# Mutating a minibinder against biotin carboxyl carrier protein

The target is the biotin carboxyl carrier protein of acetyl-CoA carboxylase.

Target sequence: MDIKLIKQVVDLMKRSELSEFEFEEEGFKLRLSRDNGDAPQIIQAPAPVAQPAAAQQPAAAAAPAEEAAKPAEEAGISVIKSPMVGTFYRAPSPDSPTFTDVGKKVGSESVVCIIEAMKVMNEIQAELSGTITEVLVENGEAVEYGQPLFKVKTA

Starting binder sequence: GGEAERFIRRVLRKLGVKVRFRVRPSEYSYEAEQAAYAIILGYLMRKYREKLEKFSMEDKQEINRLYMRLPKEEERLMRRLRRRRRRHQ

The two are predicted to dock like this:
């Protein structure tokens, strides 16, 4: 039913010291456990996957978060990623100018967008310095944790 | 255990849904336990979005702050993979 939950937990169990995970709700029960002898009960997960928190765009779907859909060509390019699930907005209101755009310089404390979650507007800071080279998400588009939002050429 | 677990259980009570969970790390793995809470909380935020939107502003802000604070398995995993590769030249 919720394949994303299952995949996230299986990946966590494969890569960490978690010995038990149980989750139950009406119509759905997930139970994974791990013995000292590594005798897994439920391994329905695909092979090894460092899963990003579900890239929603085709461009972002294929790779681990660090190699998500379009890693910058290399040297000096960094990515601002969403710290949470929500809806992406480039401005504080429809009538306001965008927080930033291609060609603009940002500092680590510069607000670059809003992610709305549960009708709460969360201002997202760049947390790095540089010049915006690309905006990867459209205004009003849903985003996931770790989804690339901006490419930045670092100073 | 800890504050994250207590908070999520409080959210479940306020949601009024029949959801149960149990997370147990094997040993000394507080971060793995916290990452599991991030997965659980992220699921609740997706599935029960409409109900959560009706929570007080303070509750919703606490939920968002906790989610942003909890370690996410993806970032921790990549760091571990890089360390393991360097040790096996």
């Amino acid at each position: 039913m919720d394949i994303k939950l299952i995949k996230q937990v299986v990946d966590l169990m494969k890569r960490s010291e978690l010995s038990e995970f149980e989750f139950e709700e009406e119509g759905f029960k997930l139970r994974l456990s791990r013995d000292n002898g590594d005798a897994p009960q439920i391994i329905q997960a695909p092979a090894p996957v460092a899963q990003p928190a579900a890239a929603q765009q085709p461009a972002a779907a294929a790779a681990p978060a660090e190699e998500a859909a379009k890693p910058a060509e290399e040297a000096g390019i960094s990515v601002i990623k969403s710290p949470m699930v929500g809806t992406f907005y480039r401005a504080p209101s429809p009538d306001s100018p965008t927080f930033t755009d291609v060609g603009k310089k940002v500092g680590s404390e510069s607000v670059v967008c809003i992610i709305e979650a549960m009708k709460v507007m969360n201002e997202i800071q760049a947390e790095l310095s540089g010049t915006i080279t690309e905006v990867l998400v459209e205004n009003g588009e849903a985003v996931e944790y770790g989804q690339p939002l901006f490419k930045v050429k670092t100073a | 255990g800890g504050e994250a677990e207590r908070f999520i259980r409080r959210v479940l009570r306020k949601l009024g849904v029949k959801v149960r969970f149990r997370v147990r790390p094997s040993e000394y793995s507080y971060e793995a336990e916290q990452a599991a809470y991030a997965i659980i909380l992220g699921y609740l935020m997706r599935k029960y979005r409409e109900k959560l939107e009706k929570f007080s502003m303070e509750d919703k802000q606490e939920i968002n702050r906790l989610y942003m604070r909890l370690p996410k398995e993806e970032e921790r995993l990549m760091r571990r993979l890089r360390r393991r590769r360097r040790r096996h030249q």

Every structure and every effect on binding described here comes from computation, not from experiment.

Step 1. Should the binder mutations Ile39 to Phe and Arg80 to Tyr be made, recognition of the target is predicted to deteriorate. Ile39, in helix 2, packs against target Gln8, Val9 and Leu12, while Arg80, in helix 3, only grazes target Glu17. A ring may fit poorly at position 39, but neither new side chain can be placed reliably. The starting design remains the reference, the best design so far.

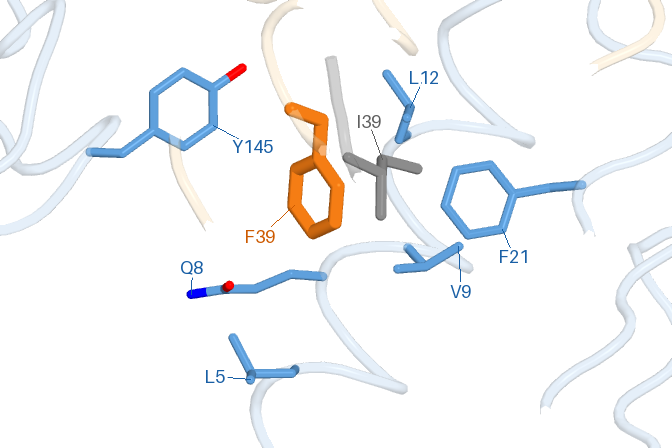
Ile39 to Phe, with the old side chain gray, the new one orange and target residues, including Gln8, Val9 and Leu12, blue. The close-ups each come from a single predicted structure, whose polar contacts are dashed; a bond that most other predictions lack is treated as absent in the text.

Step 2. Here Ile63 to Tyr and Glu74 to Phe, both in helix 3, keep predicted binding steady. Tyr63 rests on target Met118 as the isoleucine does. Phe74 reaches target Leu12, Arg15 and Ser16, whereas the glutamate has no lasting partner. The added contacts bring no evident benefit, and neither mutation is kept.

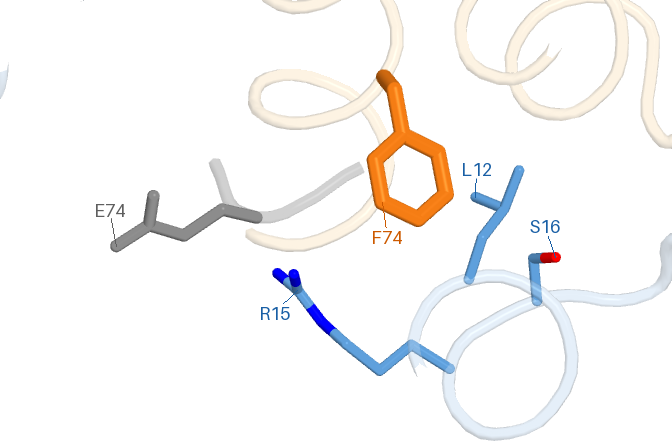
Glu74 to Phe beside target Leu12, Arg15 and Ser16, with the old binder overlaid on the new pose.

Step 3. Relative to the reference, Val19 to Ile with Tyr67 to Ala makes the modelled interaction stronger. The longer loop residue Ile19 keeps target Phe23 and also reaches Glu25. In helix 3, Ala67 still touches target Met84, and binder Pro71 now meets target Pro83. Removing the ring may let this helix settle closer, though either mutation could be responsible. Both enter the reference.

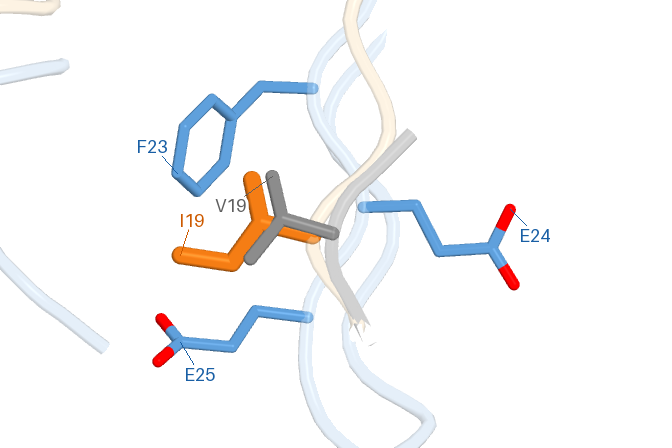
Val19 to Ile beside target Phe23, Glu24 and Glu25.

Step 4. Once Met45 to Val is introduced in helix 2, the computed interaction persists essentially unaltered. Both side chains lie against target Val85, suggesting that a smaller hydrophobic group suffices for this contact. The reference keeps Met45.

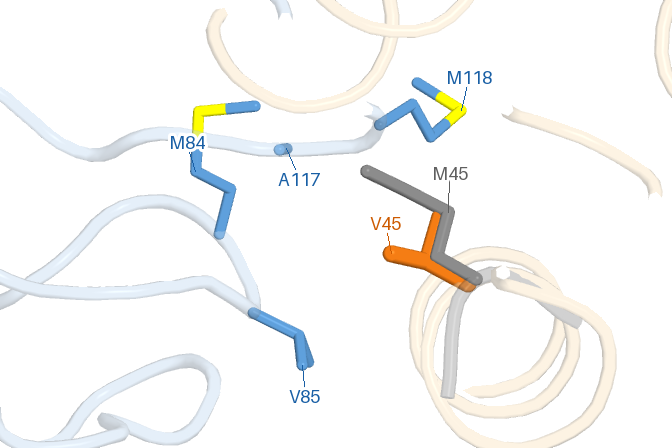
Met45 to Val near target Met84, Val85, Ala117 and Met118.

Step 5. Should Phe21 to Ser and Arg84 to Tyr be adopted, the target is expected to be held more weakly. On the binder's strand, Phe21 packs against target Phe23, a contact that the small, polar serine gives up. In helix 3, Tyr84 loses the arginine's salt bridge to target Glu17. Lost aromatic packing is a plausible cause, although it is not tested alone. The pair is discarded.

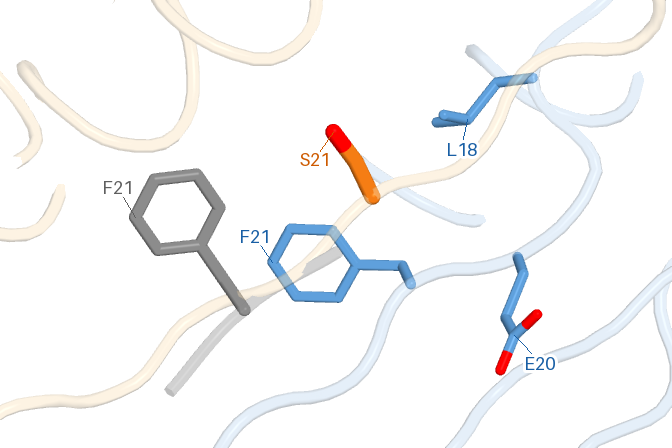
Phe21 to Ser near target Leu18, Glu20 and Phe21, with the old binder overlaid on the new pose.

Step 6. The mutation is Ala32 to Val, and the predicted verdict is neutral for binding. Ala32, in helix 2, only brushes the target, whereas valine packs against target Ser16 and Leu18. Losses elsewhere, including the contact of binder Met68 with target Asn122, may offset this gain. The reference is unchanged.

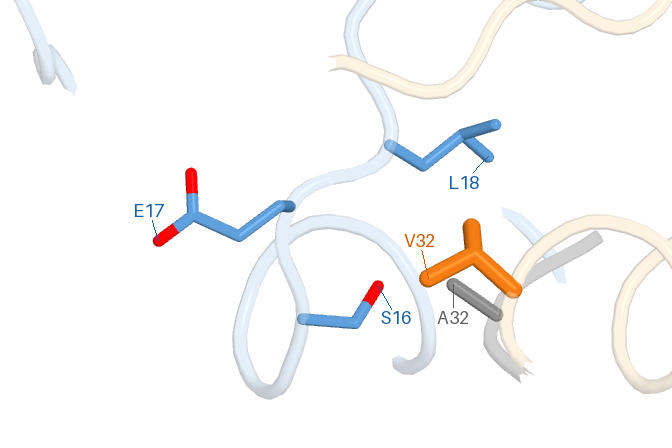
Ala32 to Val beside target Ser16, Glu17 and Leu18.

Step 7. Should Lys18 to Glu and Ser29 to His be made, modelled recognition will continue much as before. Loop position 18 skims target Glu24 with either charge, perhaps too lightly for the reversal to matter. In helix 2, His29 gives up the serine's contact with target Glu17. Neither mutation is carried forward.

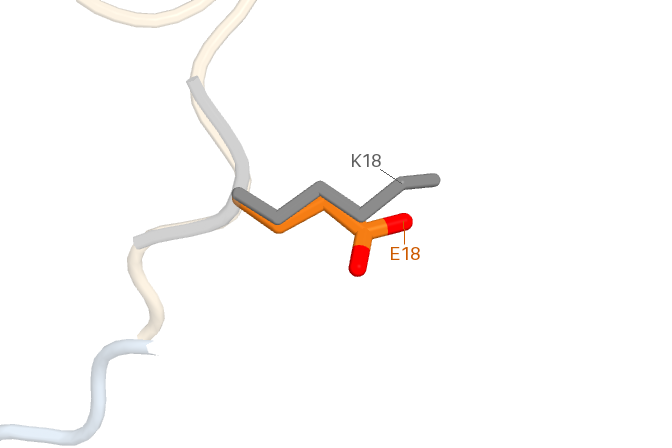
Lys18 to Glu, with no target residue near enough to be drawn.

Step 8. Here Arg20 to Lys and Tyr43 to Phe leave predicted binding about level. In helix 2, Phe43 lacks the hydroxyl that bonds to target Glu25, but its ring still meets target Asp2, Leu5 and Phe23. The pose shifts, and strand residue 20 pairs its backbone with target Glu22 instead of Glu24, which binder Lys18 takes over. The new pairing may compensate for the old. The reference stands.

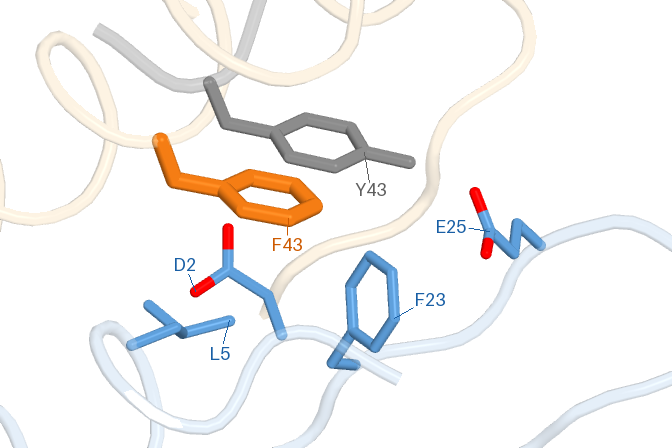
Tyr43 to Phe among target Asp2, Leu5, Phe23 and Glu25.

Step 9. Compared with the reference, Met45 to Arg with Lys72 to Phe makes the computed interaction weaker. Arg45 trades packing against target Val85 for a hydrogen bond to its backbone, and Phe72, in helix 3, loses the lysine's salt bridge to target Glu127. Since valine is tolerated at position 45, that site may prefer nonpolar groups, but the lost bridge could also explain the result. Both mutations are dropped.

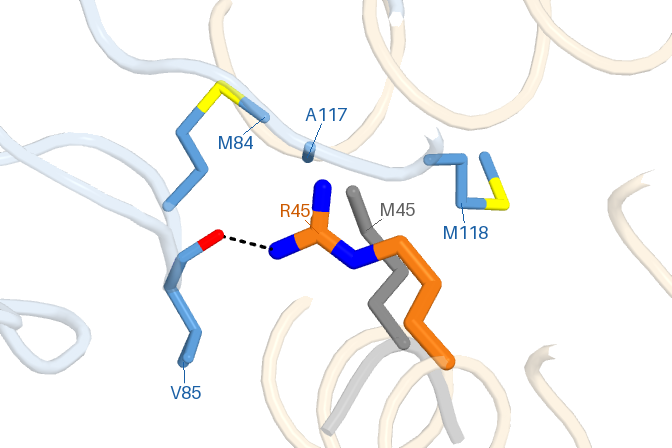
Met45 to Arg near target Met84, Val85, Ala117 and Met118.

Step 10. Once Lys60 to Phe and Leu77 to Gln are introduced in helix 3, the predicted interaction weakens greatly. Lys60 lies against target Met118 and hydrogen-bonds to its backbone, while Leu77 touches target Ser16. Neither replacement holds a contact. The pose shifts, and binder Glu53 and Ile63 also leave target Met118, so disruption of this whole patch may explain the large loss. The reference is retained.

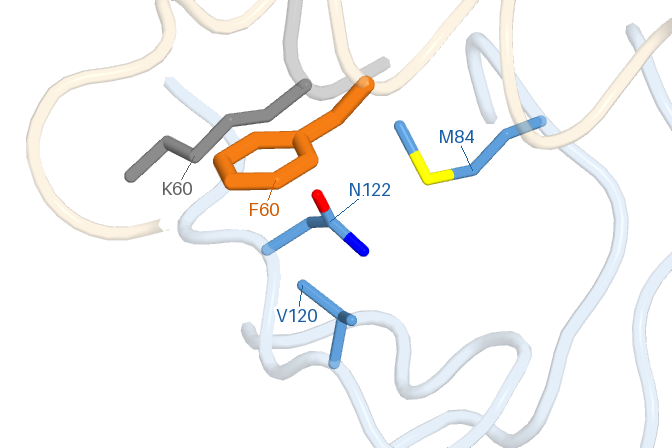
Lys60 to Phe near target Met84, Val120 and Asn122, with the old binder overlaid on the new pose.

Step 11. Should Ile39 to Ala and Tyr43 to Arg be adopted, the target is predicted to be held more weakly. Arg43 forms salt bridges with target Asp2 and Glu25, both partners of the tyrosine. Ala39, however, gives up packing against target Gln8, Val9, Leu12 and Tyr145. Together with step 1, this suggests that isoleucine's size suits the site, though neither step isolates it. The pair is set aside.

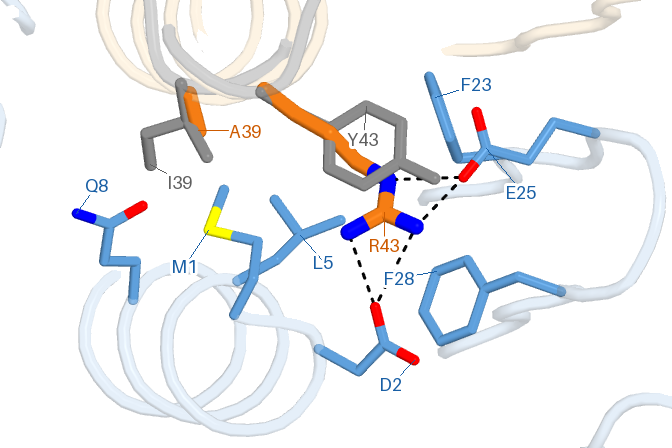
Tyr43 to Arg and Ile39 to Ala near target Asp2, Leu5, Gln8, Phe23, Glu25 and Phe28.

Step 12. For Arg84 to His, the computed verdict is neutral for binding. The salt bridge to target Glu17 disappears, and histidine finds no steady partner. That bridge therefore seems dispensable, which points to binder Phe21 as the more important loss in step 5. The reference keeps Arg84.

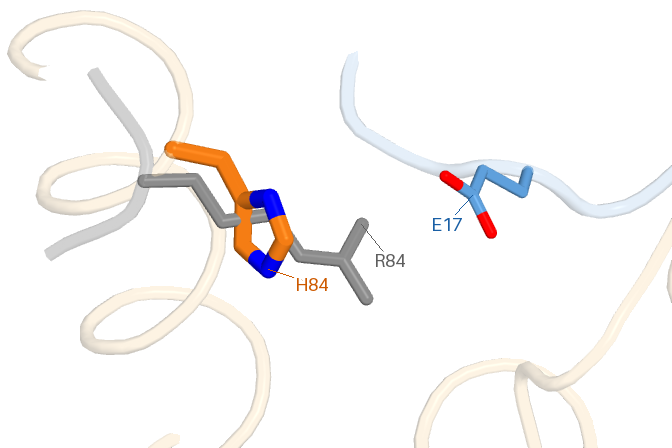
Arg84 to His near target Glu17.

Step 13. Should Arg22 to Leu and Ala35 to Gly be made, recognition is expected to stay about the same. On the strand, Leu22 preserves both packing and backbone pairing with target Glu22, and such pairing needs no particular side-chain charge. In helix 2, Gly35 lacks the methyl group that rests on target Leu12, at little apparent cost. Neither is kept.

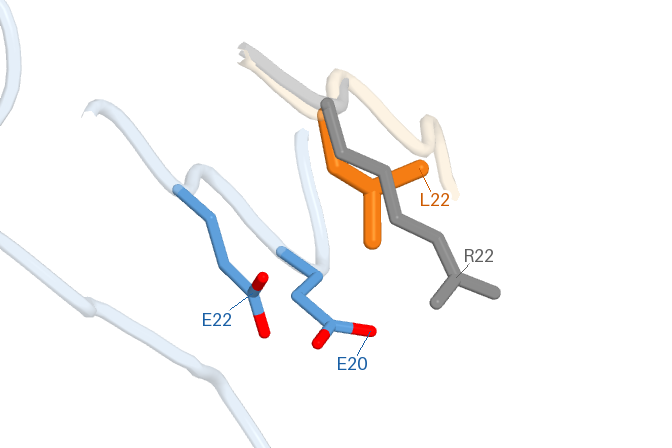
Arg22 to Leu beside target Glu20 and Glu22.

Step 14. Here Glu27 to Lys and Gly42 to Asn raise predicted binding greatly. Gly42, in helix 2, scarcely reaches target Val85, whereas asparagine hydrogen-bonds to that residue's backbone and packs against target Met84 and Tyr145. Loop residue 27 only grazes target Glu17 in either form. The contacts favor Asn42 as the cause, but a positive charge near the acidic target residue may help too. Both mutations enter the reference.

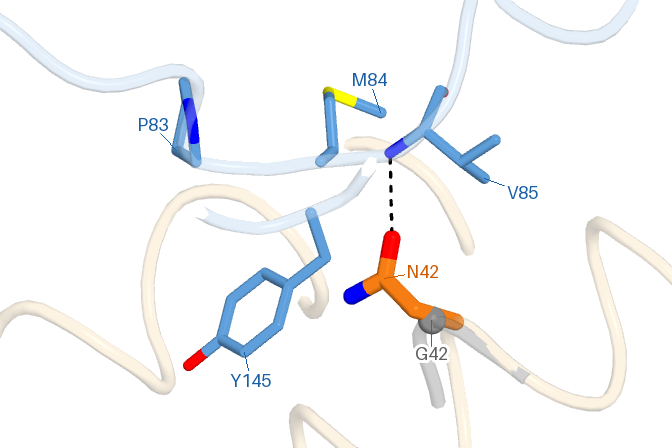
Gly42 to Asn beside target Pro83, Met84, Val85 and Tyr145.

Step 15. Relative to the reference, Arg22 to Lys makes the modelled interaction neither stronger nor weaker. Lysine keeps the packing and backbone bond with target Glu22 and adds a salt bridge to target Glu20, against which binder Arg24 no longer packs. As in step 13, the backbone seems to matter more than the side chain. Arg22 stays.

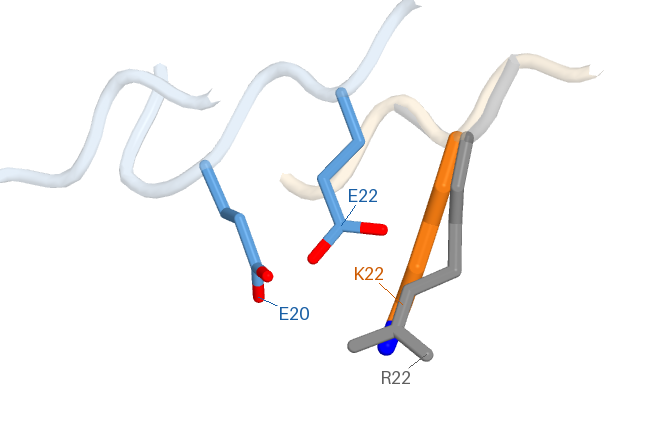
Arg22 to Lys beside target Glu20 and Glu22.

Step 16. Once Leu52 to Gln and Met68 to Gln are introduced, the computed interaction weakens sharply. Position 52, in helix 2, still touches target Met118, now with a polar side chain. In helix 3, Met68 spans target Pro83, Met84, Asn122 and Ile124, whereas glutamine packs only against Met84 and hydrogen-bonds to Asn122. Amides are costly to remove from water and probably suit these largely nonpolar surfaces poorly. Both mutations are rejected.

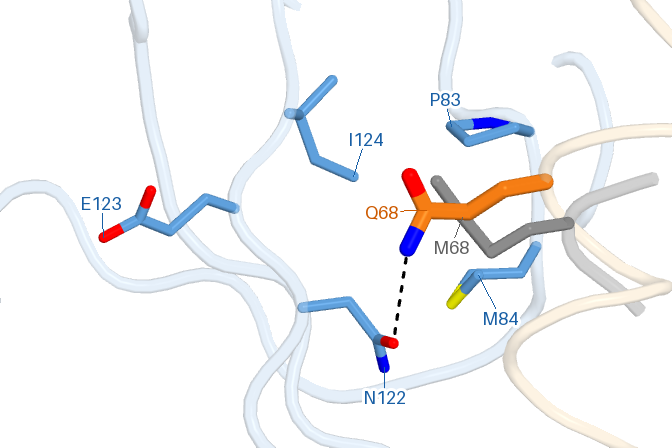
Met68 to Gln near target Pro83, Met84, Asn122 and Ile124.

Step 17. Should Ala32 to Ile be adopted, the target is predicted to be held more tightly. Isoleucine packs against target Ser16, Glu17 and Leu18, which alanine only brushes, and binder Lys27 now rests on target Glu17 too. Valine brings no gain in step 6, so the extra reach may matter, although the reference has also changed since then. Ile32 is kept.

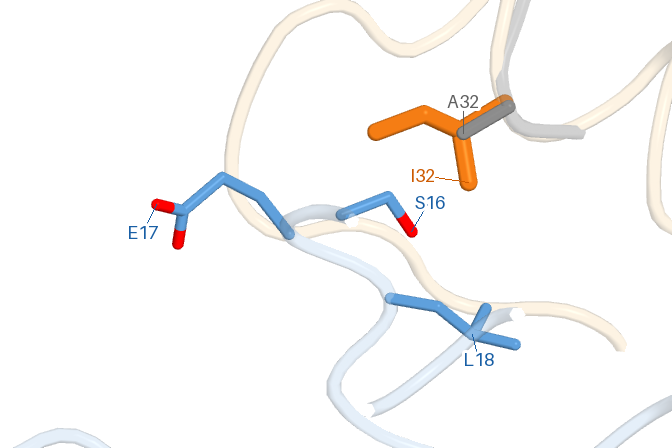
Ala32 to Ile beside target Ser16, Glu17 and Leu18.

The best design overall carries Val19 to Ile, Glu27 to Lys, Ala32 to Ile, Gly42 to Asn and Tyr67 to Ala. It is predicted to bind far better than the starting design, and its interface is modelled with confidence.

Final binder sequence: GGEAERFIRRVLRKLGVKIRFRVRPSKYSYEIEQAAYAIILNYLMRKYREKLEKFSMEDKQEINRLAMRLPKEEERLMRRLRRRRRRHQ

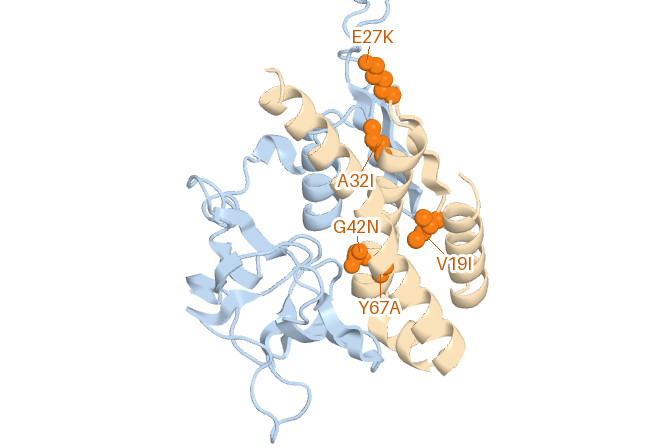
The final complex, with the target pale blue, the binder pale orange and side chains that differ from the start as orange spheres.

For this target, the predictions favor a binder strand whose residues 20 to 24 pair with the target's backbone, with hydrophobic Ile19 and Phe21 against target Phe23. In helix 2, they favor isoleucine at positions 32 and 39, an asparagine at 42 that reaches the backbone of target Val85, an aromatic ring at 43 and a nonpolar residue at 45. Binder Leu52 and Lys60 appear to secure target Met118, while a small residue at 67 and methionine at 68 suit the surface around target Met84. Most of these preferences are inferred from paired mutations.

The predictions disfavor polar replacements at binder positions 21, 52 and 68, a much larger or smaller residue at 39, and phenylalanine in place of Lys60 or Lys72. An added salt bridge is no assurance of better computed binding, whereas each predicted gain comes with new close packing.